Engineer: The surface this minibinder covers belongs to a thioredoxin domain-containing protein from Bacteroidota. It spans the start of a helix and neighbouring loops, mixing nonpolar side chains with serines and lysines.

The target sequence is: MTDSLKQKIATEKGLIAYFYSDRCAPCISLRPKVSQMVGGGFPGMGLVFINSEDHPETTAHFSVFANPAIIVFFEGKEYRRYSKYISINELGGDIERIYTMVFE

The starting binder, 85 residues long, is: MEAKEIVERLMELSERRAARGKPDPADKEEALRLLEEFRPYISEEDYEFAYELLYDAYDDPDISADQLEAMSNLLDGMYILAERQ

The predicted pose of the binder on its target:
Amino acid sequence: MTDSLKQKIATEKGLIAYFYSDRCAPCISLRPKVSQMVGGGFPGMGLVFINSEDHPETTAHFSVFANPAIIVFFEGKEYRRYSKYISINELGGDIERIYTMVFE
Amino acid sequence: MEAKEIVERLMELSERRAARGKPDPADKEEALRLLEEFRPYISEEDYEFAYELLYDAYDDPDISADQLEAMSNLLDGMYILAERQ
């Protein structure tokens, strides 16, 4: 997982990495909301889900310490990360500010 | 109290907070008591996260909109877990 995620980060114009676990209450409710927001508003963005229990090495590599966590990459660089108090409106607004510059 | 009923009560308190626009100190004790009753159904990690979030939501009148959204998402997820019981 770590190498394939690093390759996607390097090759895709925009990528969202969503770290979750199956026992994580806020992850369960947030995941479909993130998917809907990205698919509806930012179709050029890649979206990858990483089960942190199945991929502890990847989770550690990206310094993710709690679920859910979201890391947004543009053009191979980390743009922003979110944990604890994740807002769909904030995430969407942050993506929107950069998305048009990268995908136009 | 059944798992689902606990979460429904927490959701009622959250709706009351939203209607008031600020926390009612009496609701903090009730919210934390309900969370303690729900503790067997969630991981220790989720319990710690939920405790901090509920404490702040019912203690801090200046809690951010992001934290309130996080509380709503937490309660939605807890409801889904409760349905699996």
């Amino acid at each position: 997982m770590t190498d394939s995620l690093k390759q996607k980060i390097a090759t895709e114009k925009g990528l969202i990495a969503y770290f979750y676990s199956d026992r994580c209450a806020p992850c369960i409710s947030l995941r479909p909301k993130v998917s809907q927001m990205v698919g509806g508003g930012f179709p050029g963005m890649g979206l990858v889900f990483i089960n942190s229990e199945d991929h502890p090495e990847t989770t550690a590599h990206f310094s993710v310490f709690a679920n859910p966590a979201i890391i947004v990459f543009f053009e191979g660089k980390e743009y922003r990360r979110y944990s604890k108090y994740i807002s769909i409106n904030e995430l969407g607004g942050d993506i929107e500010r950069i998305y048009t510059m990268v995908f136009e | 109290m059944e798992a689902k009923e606990i979460v429904e009560r927490l959701m009622e308190l959250s709706e009351r907070r939203a209607a008031r626009g600020k926390p009612d100190p009496a609701d903090k004790e009730e919210a934390l008591r309900l969370l303690e009753e729900f503790r067997p159904y969630i991981s220790e990690e989720d319990y710690e996260f939920a405790y901090e979030l509920l404490y702040d939501a019912y203690d801090d009148p200046d809690i951010s909109a992001d934290q309130l959204e996080a509380m709503s998402n937490l309660l939605d997820g807890m409801y889904i877990l409760a349905e699996r019981q």

How do they meet?

Analyst: The binder uses its third and fourth helices. Its nonpolar residues cover the target's Ala25, Pro26, Ile28 and Tyr85, while acidic ones pair with the target's Lys33 and Lys84. All structures and binding effects here are computed, and only experiments could confirm them.

Engineer: Each candidate mutates the working design, meaning the best binder so far. Is D66T, Q67N, L74P and G77Y a favourable or unfavourable combination?

Analyst: Unfavourable, by prediction. In the starting binder, Asp66 hydrogen-bonds to target Ser87, Gln67 rests on target Tyr85, and Leu74 and Gly77 graze the region around target Ala25. The candidate has no reliable bound arrangement. Proline may distort the fourth helix and tyrosine may crowd the interface, but neither effect is isolated.

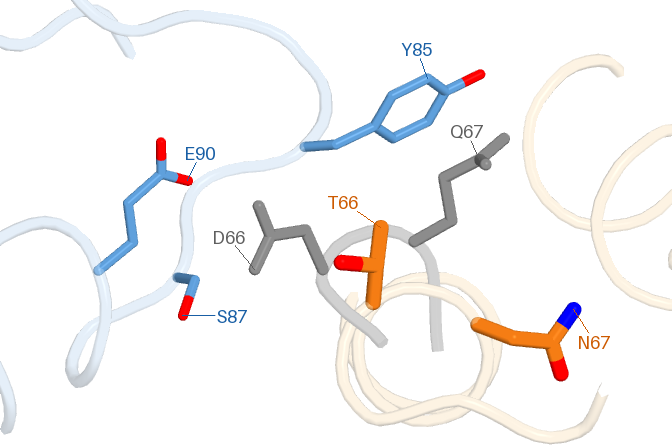
D66T and Q67N are overlaid on the earlier pose, with old side chains gray, new ones orange, and target Tyr85, Ser87 and Glu90 blue. The close-ups each come from a single predicted structure, whose polar contacts are dashed; the description keeps to bonds found in a majority of the models.

Engineer: Do F49E, E52D, Q67I and N73D disrupt association with the target?

Analyst: Yes, association is predicted to suffer. Binder Phe49 lies against target Pro26, Lys84 and Tyr85, Glu52 pairs with that lysine, Gln67 meets that tyrosine, and Asn73 hydrogen-bonds to target Ser29 and Lys33. The new contacts are uncertain. Putting a charge in place of the phenyl ring is one plausible cost.

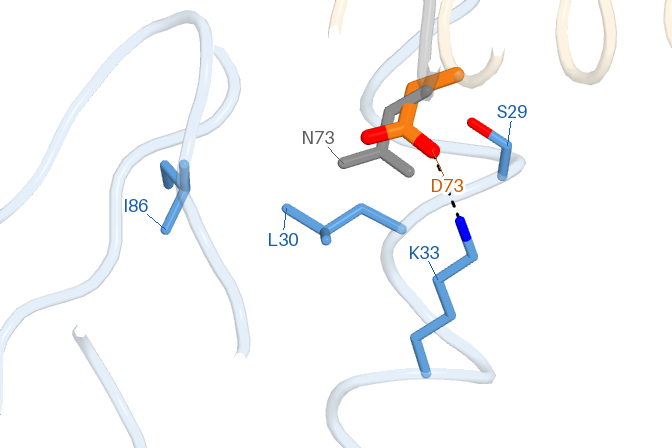
N73D is shown with target Ser29, Leu30, Lys33 and Ile86.

Engineer: How does the candidate with F49M and D76E bind compared with the working design?

Analyst: It is predicted to bind more tightly, and becomes the working design. Binder Met49 covers the same target residues as the phenylalanine, and Glu76 keeps the salt bridge to target Lys33. Flexible methionine may fit more comfortably, or the longer acid may reach more easily; the gain belongs to the pair.

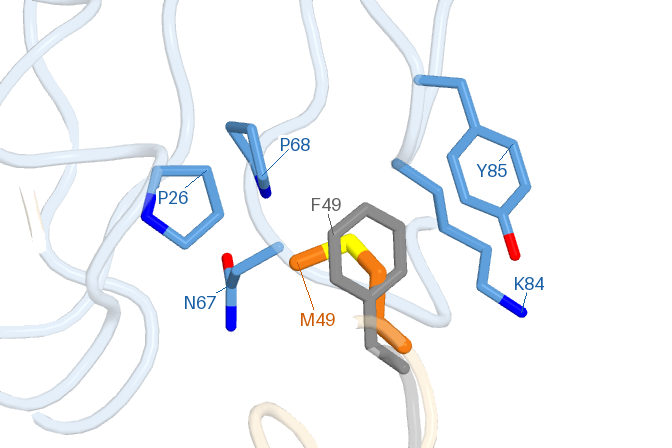
F49M is shown with target Pro26, Lys84 and Tyr85.

Engineer: Is E76Y favourable or unfavourable for binding?

Analyst: Unfavourable in the predictions. Tyrosine cannot replace the glutamate's salt bridge to target Lys33, and the binder no longer settles into a clear position. That suggests the negative charge matters here.

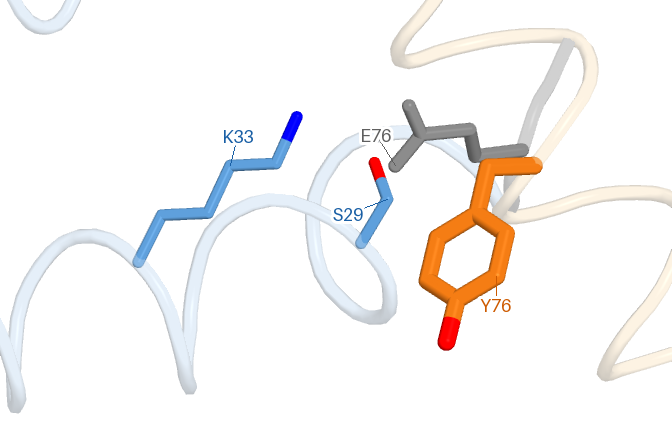
E76Y is shown beside target Ser29 and Lys33.

Engineer: Do M49E and E69P disrupt association?

Analyst: Yes, the predicted disruption is severe, leaving no dependable complex. Binder Met49 occupies the patch around target Tyr85, while Glu69 hydrogen-bonds to target Ser87, Asn89 and the Ile88 backbone. A charge probably suits that patch poorly, and proline lacks the carboxylate for those bonds. Either could be responsible.

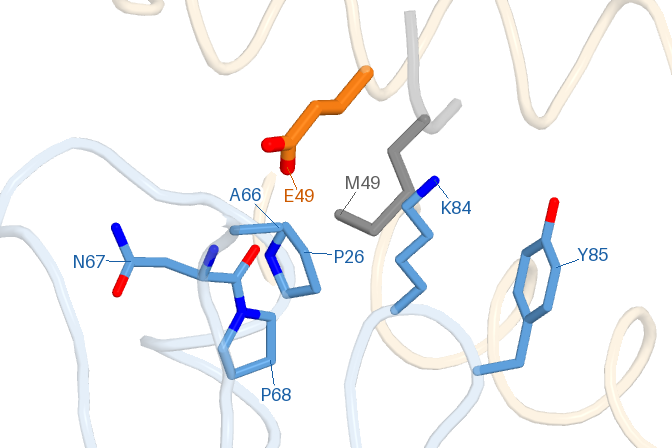
M49E is shown among target Pro26, Pro68, Lys84 and Tyr85.

Engineer: How does the E45I candidate compare in binding?

Analyst: It is expected to bind about as the working design does, and is not kept. Binder Glu45, on the third helix, hydrogen-bonds to the backbone of target Asn67, whereas isoleucine finds no lasting partner. Binder Glu52 also loses a hydrogen bond to target Tyr85. New packing of binder Glu69 on target Ile88 and binder Glu76 on target Ser29 may compensate.

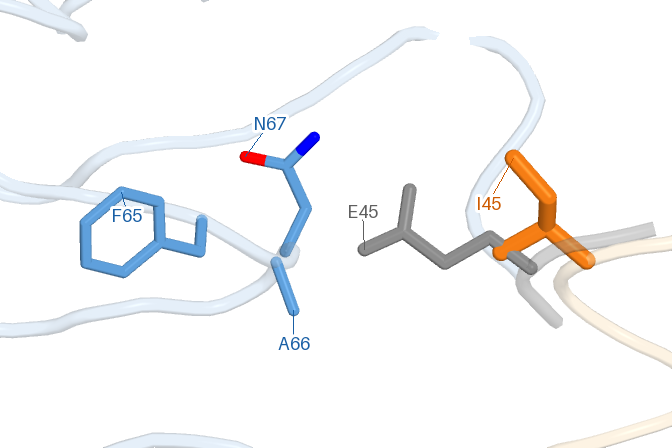
E45I is shown near target Phe65, Ala66 and Asn67.

Engineer: Does G77E count as favourable or unfavourable?

Analyst: Strongly unfavourable, as modelled. Binder Gly77 just brushes target Ala25 and Ser29, and with glutamate there is no credible docking. The likely reason is space: having no side chain lets the fourth helix lie close to the target.

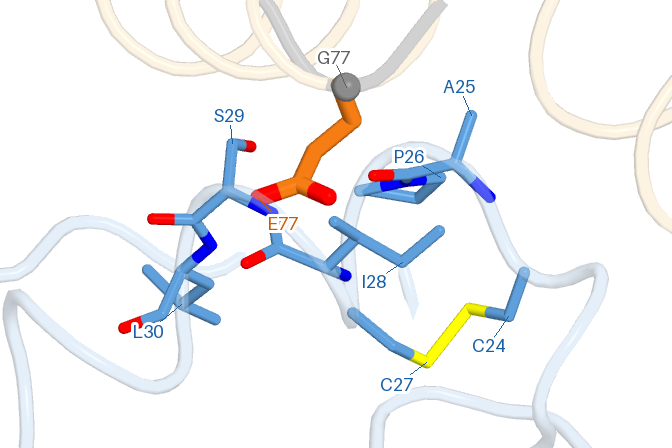
G77E is overlaid on the earlier pose beside target Cys24 through Leu30.

Engineer: Is association disrupted by G77I with I80L?

Analyst: Yes, greatly, according to the prediction. Binder Ile80 normally leans on target Ile28, but this candidate cannot be placed with confidence. Leucine is a conservative replacement, so crowding at binder position 77 seems the likelier cause, in line with the glutamate result.

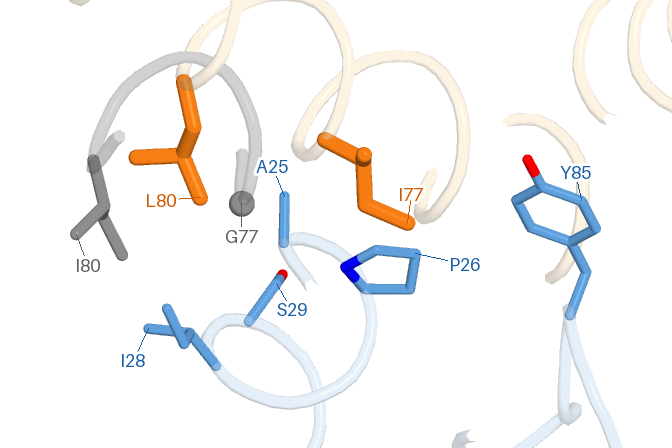
G77I and I80L are shown with target Ala25, Ile28 and Ser29.

Engineer: How does binding compare with E45M, E52Y, E76Q and R84N?

Analyst: It is predicted to be far weaker, with no trustworthy pose. The binder gives up the acids that pair with target Lys84 and Lys33, plus the one bonding to target Asn67. Its Arg84 only skims target Asp22 and Ile28. Losing the salt bridges together is a reasonable explanation.

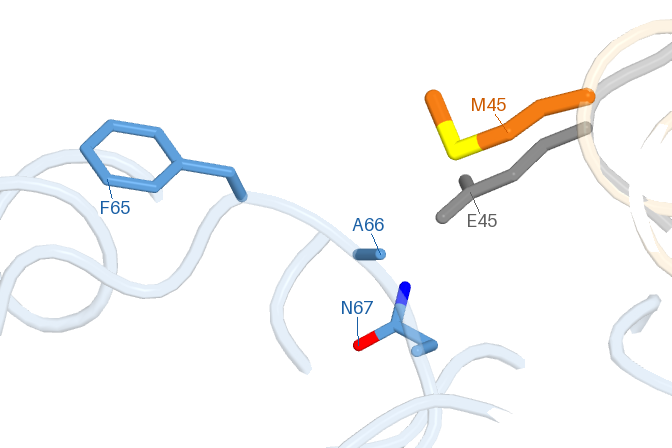
E45M is shown near target Phe65, Ala66 and Asn67.

Engineer: Are E45D, D46E, L53R and E69D favourable or unfavourable together?

Analyst: Very unfavourable, by prediction, and the new contacts are unresolved. Binder Asp46 sits against target Cys24 and bonds to the target's Ala25 backbone; binder Glu45 and Glu69 also reach target backbone. Such bonds depend on length, so swapping acids may spoil them. Arginine also brings a charge where binder Leu53 meets target Tyr85.

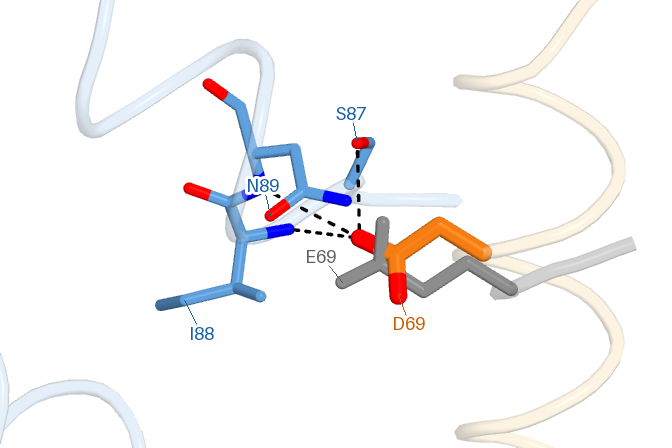
E69D is shown with target Ser87, Ile88 and Asn89.

Engineer: Does E45D alone disrupt association?

Analyst: No, predicted association is essentially unaffected, and the working design stays. The shorter acid loses the bond to target Asn67, which again looks dispensable. The previous candidate's loss therefore probably arises from its other mutations.

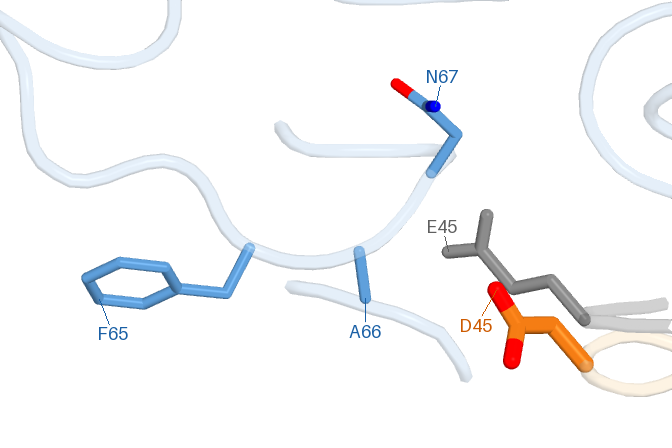
E45D is shown near target Phe65, Ala66 and Asn67.

Engineer: How does a candidate with D46F, G77W, L81M and R84I bind?

Analyst: Far more weakly than the working design, in the predictions, with no settled placement. Phenylalanine cannot make binder Asp46's hydrogen bond, and tryptophan probably overfills the space at binder Gly77. The binder's Leu81, resting on target Ala25 and Ile28, and its peripheral Arg84 change too, so the cause is not isolated.

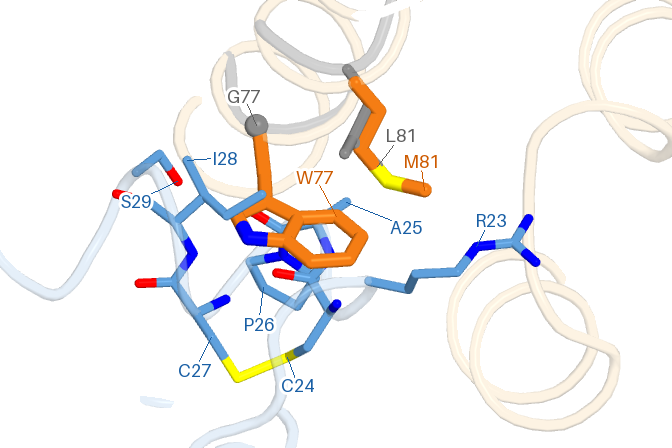
G77W and L81M are overlaid on the earlier pose beside target Arg23 through Ser29.

Engineer: Is the set L32R, I42F, I80E and L81I favourable or unfavourable?

Analyst: Unfavourable, as computed. Binder position 32 stays off the interface, Phe42 gains a light touch on target Arg23 and Ala25, and binder Asp46 gains packing on that alanine. Binder positions 80 and 81 keep their partners. The contacts show no clear loss, though glutamate may be a poor neighbour for the target's nonpolar Ile28.

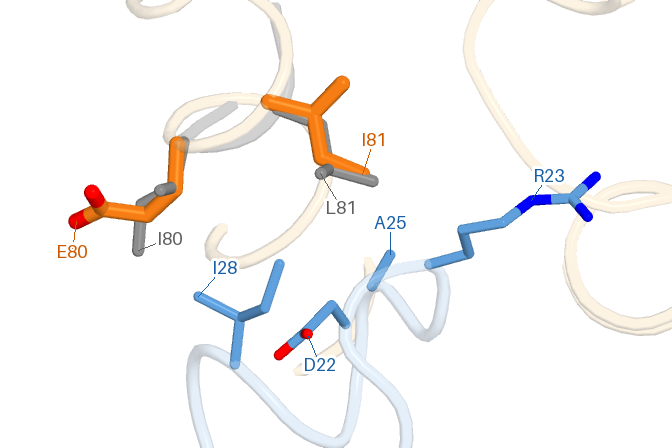
L81I and I80E are shown with target Arg23, Ala25 and Ile28.

Engineer: Does L74H disrupt association?

Analyst: No, it is predicted to promote association greatly, and joins the working design. Histidine lies against target Pro26, as leucine does. Further along the helix, binder Glu69 gains packing on target Ile88 and a hydrogen bond to the target's Asn89 backbone. The flat imidazole may suit the proline ring and seat the helix better, though that is an inference.

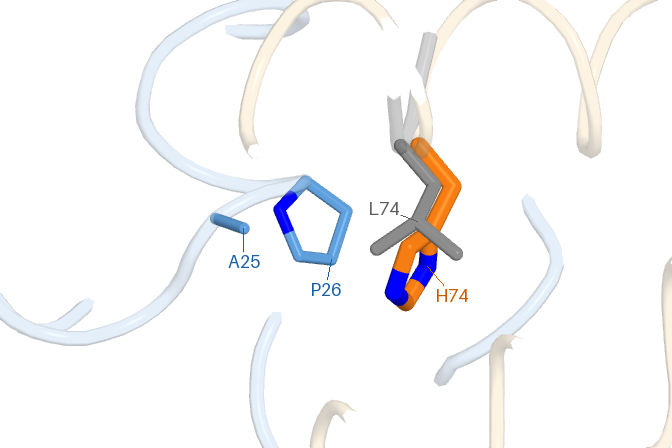
L74H is shown beside target Ala25 and Pro26.

Engineer: How does binding compare after D66H, N73S, H74M and L81E?

Analyst: It is modelled as weaker. Binder His66 touches target Ser87 without aspartate's hydrogen bond, and Glu81 loses leucine's hold on target Ala25 and Ile28. Binder Ser73 keeps its position's hydrogen bonds and adds target Leu30, while Met74 still meets target Pro26. The lost contacts or the missing histidine ring could each contribute.

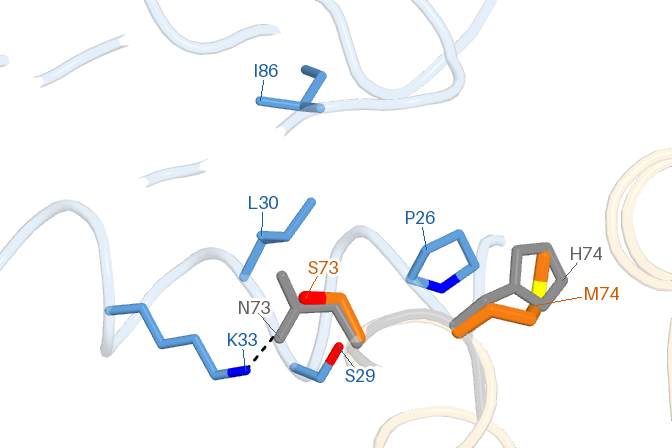
N73S and H74M are shown with target Pro26, Ser29, Leu30 and Lys33.

Engineer: Is H74V favourable or unfavourable?

Analyst: Strongly unfavourable, by prediction. Valine still touches target Pro26, and binder Met49 even regains contact with that proline, so the contacts alone do not explain it. A short, branched side chain may cover the ring less well, and valine is generally less suited to helices.

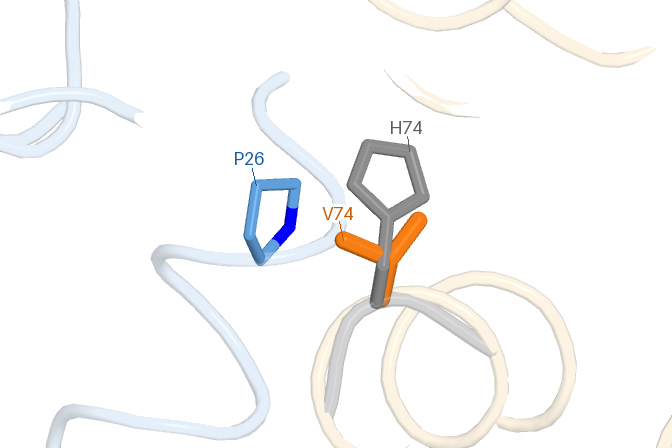
H74V is shown beside target Pro26.

Engineer: Does K22R disrupt association?

Analyst: No, computed association is about the same, and the mutation is not carried forward. This binder loop position makes no lasting target contact with either residue, and its charge is preserved.

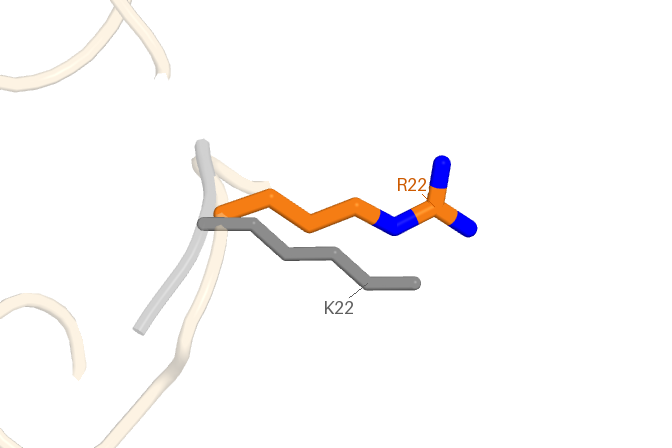
K22R is shown with no target residue close enough to draw.

Engineer: How does the E45K candidate bind relative to the working design?

Analyst: More weakly, the prediction says. Binder Glu45 by now only grazes target Ala66 and Asn67, and lysine holds no steady contact. Since isoleucine and aspartate are tolerated in the earlier design, the positive charge is a likelier cause than lost contact, although no repelling partner is evident.

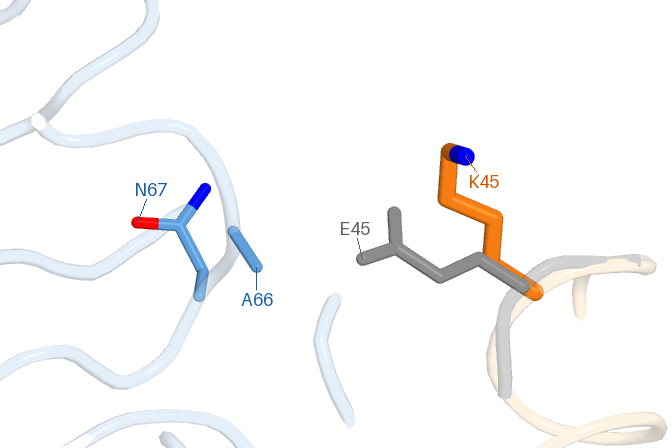
E45K is shown near target Ala66 and Asn67.

Engineer: Are S43T, Y58F, I80T and L81I favourable or unfavourable?

Analyst: Favourable in the predictions, and all are kept. Binder Thr80 still meets target Ile28, and Ile81 still covers target Ala25 and Ile28. Binder Thr43 newly brushes target Arg23, while position 58 remains off the interface. Such similar contacts leave the gain unexplained, and L81I also appears in a losing candidate, so no single mutation earns the credit.

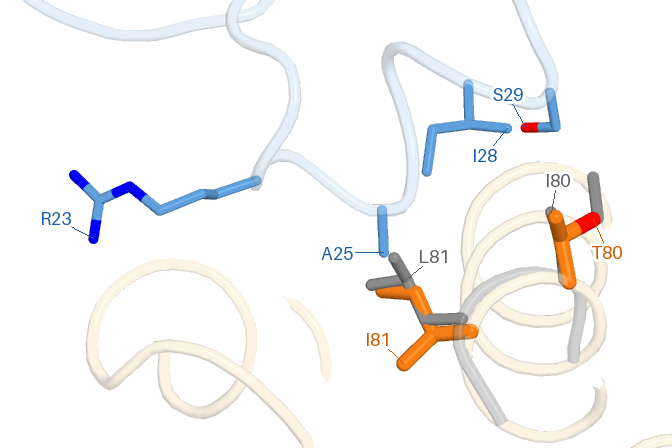
L81I and I80T are shown with target Arg23, Ala25, Ile28 and Ser29.

Engineer: Which design is best overall?

Analyst: That last one, carrying S43T, F49M, Y58F, L74H, D76E, I80T and L81I. It is predicted to bind far better than the start, with a confidently modelled interface.

Its sequence is: MEAKEIVERLMELSERRAARGKPDPADKEEALRLLEEFRPYITEEDYEMAYELLYDAFDDPDISADQLEAMSNHLEGMYTIAERQ

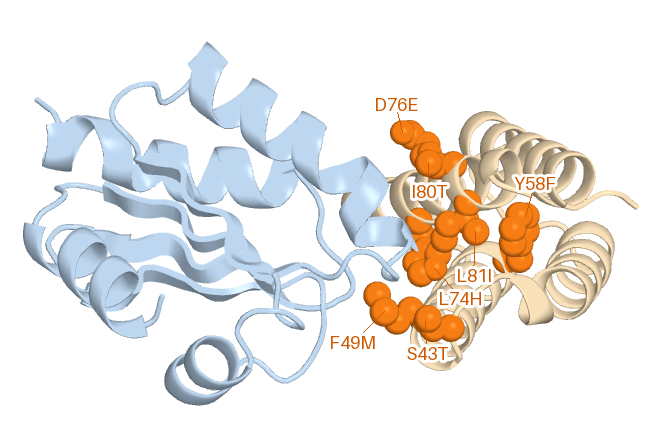
The final complex is shown with the target pale blue, the binder pale orange, and side chains that differ from the start as orange spheres.

Engineer: What does this target want from a binder?

Analyst: The predictions favour a close, uncharged centre bordered by acids. The clearest preferences are binder His74 against target Pro26 and binder Gly77 where the helices approach. The binder's Met49, Leu53 and Ala70 supply nonpolar cover for target Tyr85, while its Thr80 and Ile81 cover target Ile28.

Around that centre, they favour an acid at binder position 76 facing target Lys33. The best design also retains hydrogen bonds from binder Asp46 to target Ala25, binder Glu52 to target Tyr85, binder Asn73 to target Ser29 and Lys33, and binder Asp66 and Glu69 to the target's Ser87 to Asn89 stretch, though those positions change only in groups.

On the binder, the predictions argue against bulk at 77, valine at 74, tyrosine at 76 and lysine at the otherwise tolerant 45. Less directly, they discourage proline within the fourth helix and charges at the packing positions 49, 53, 80 and 81.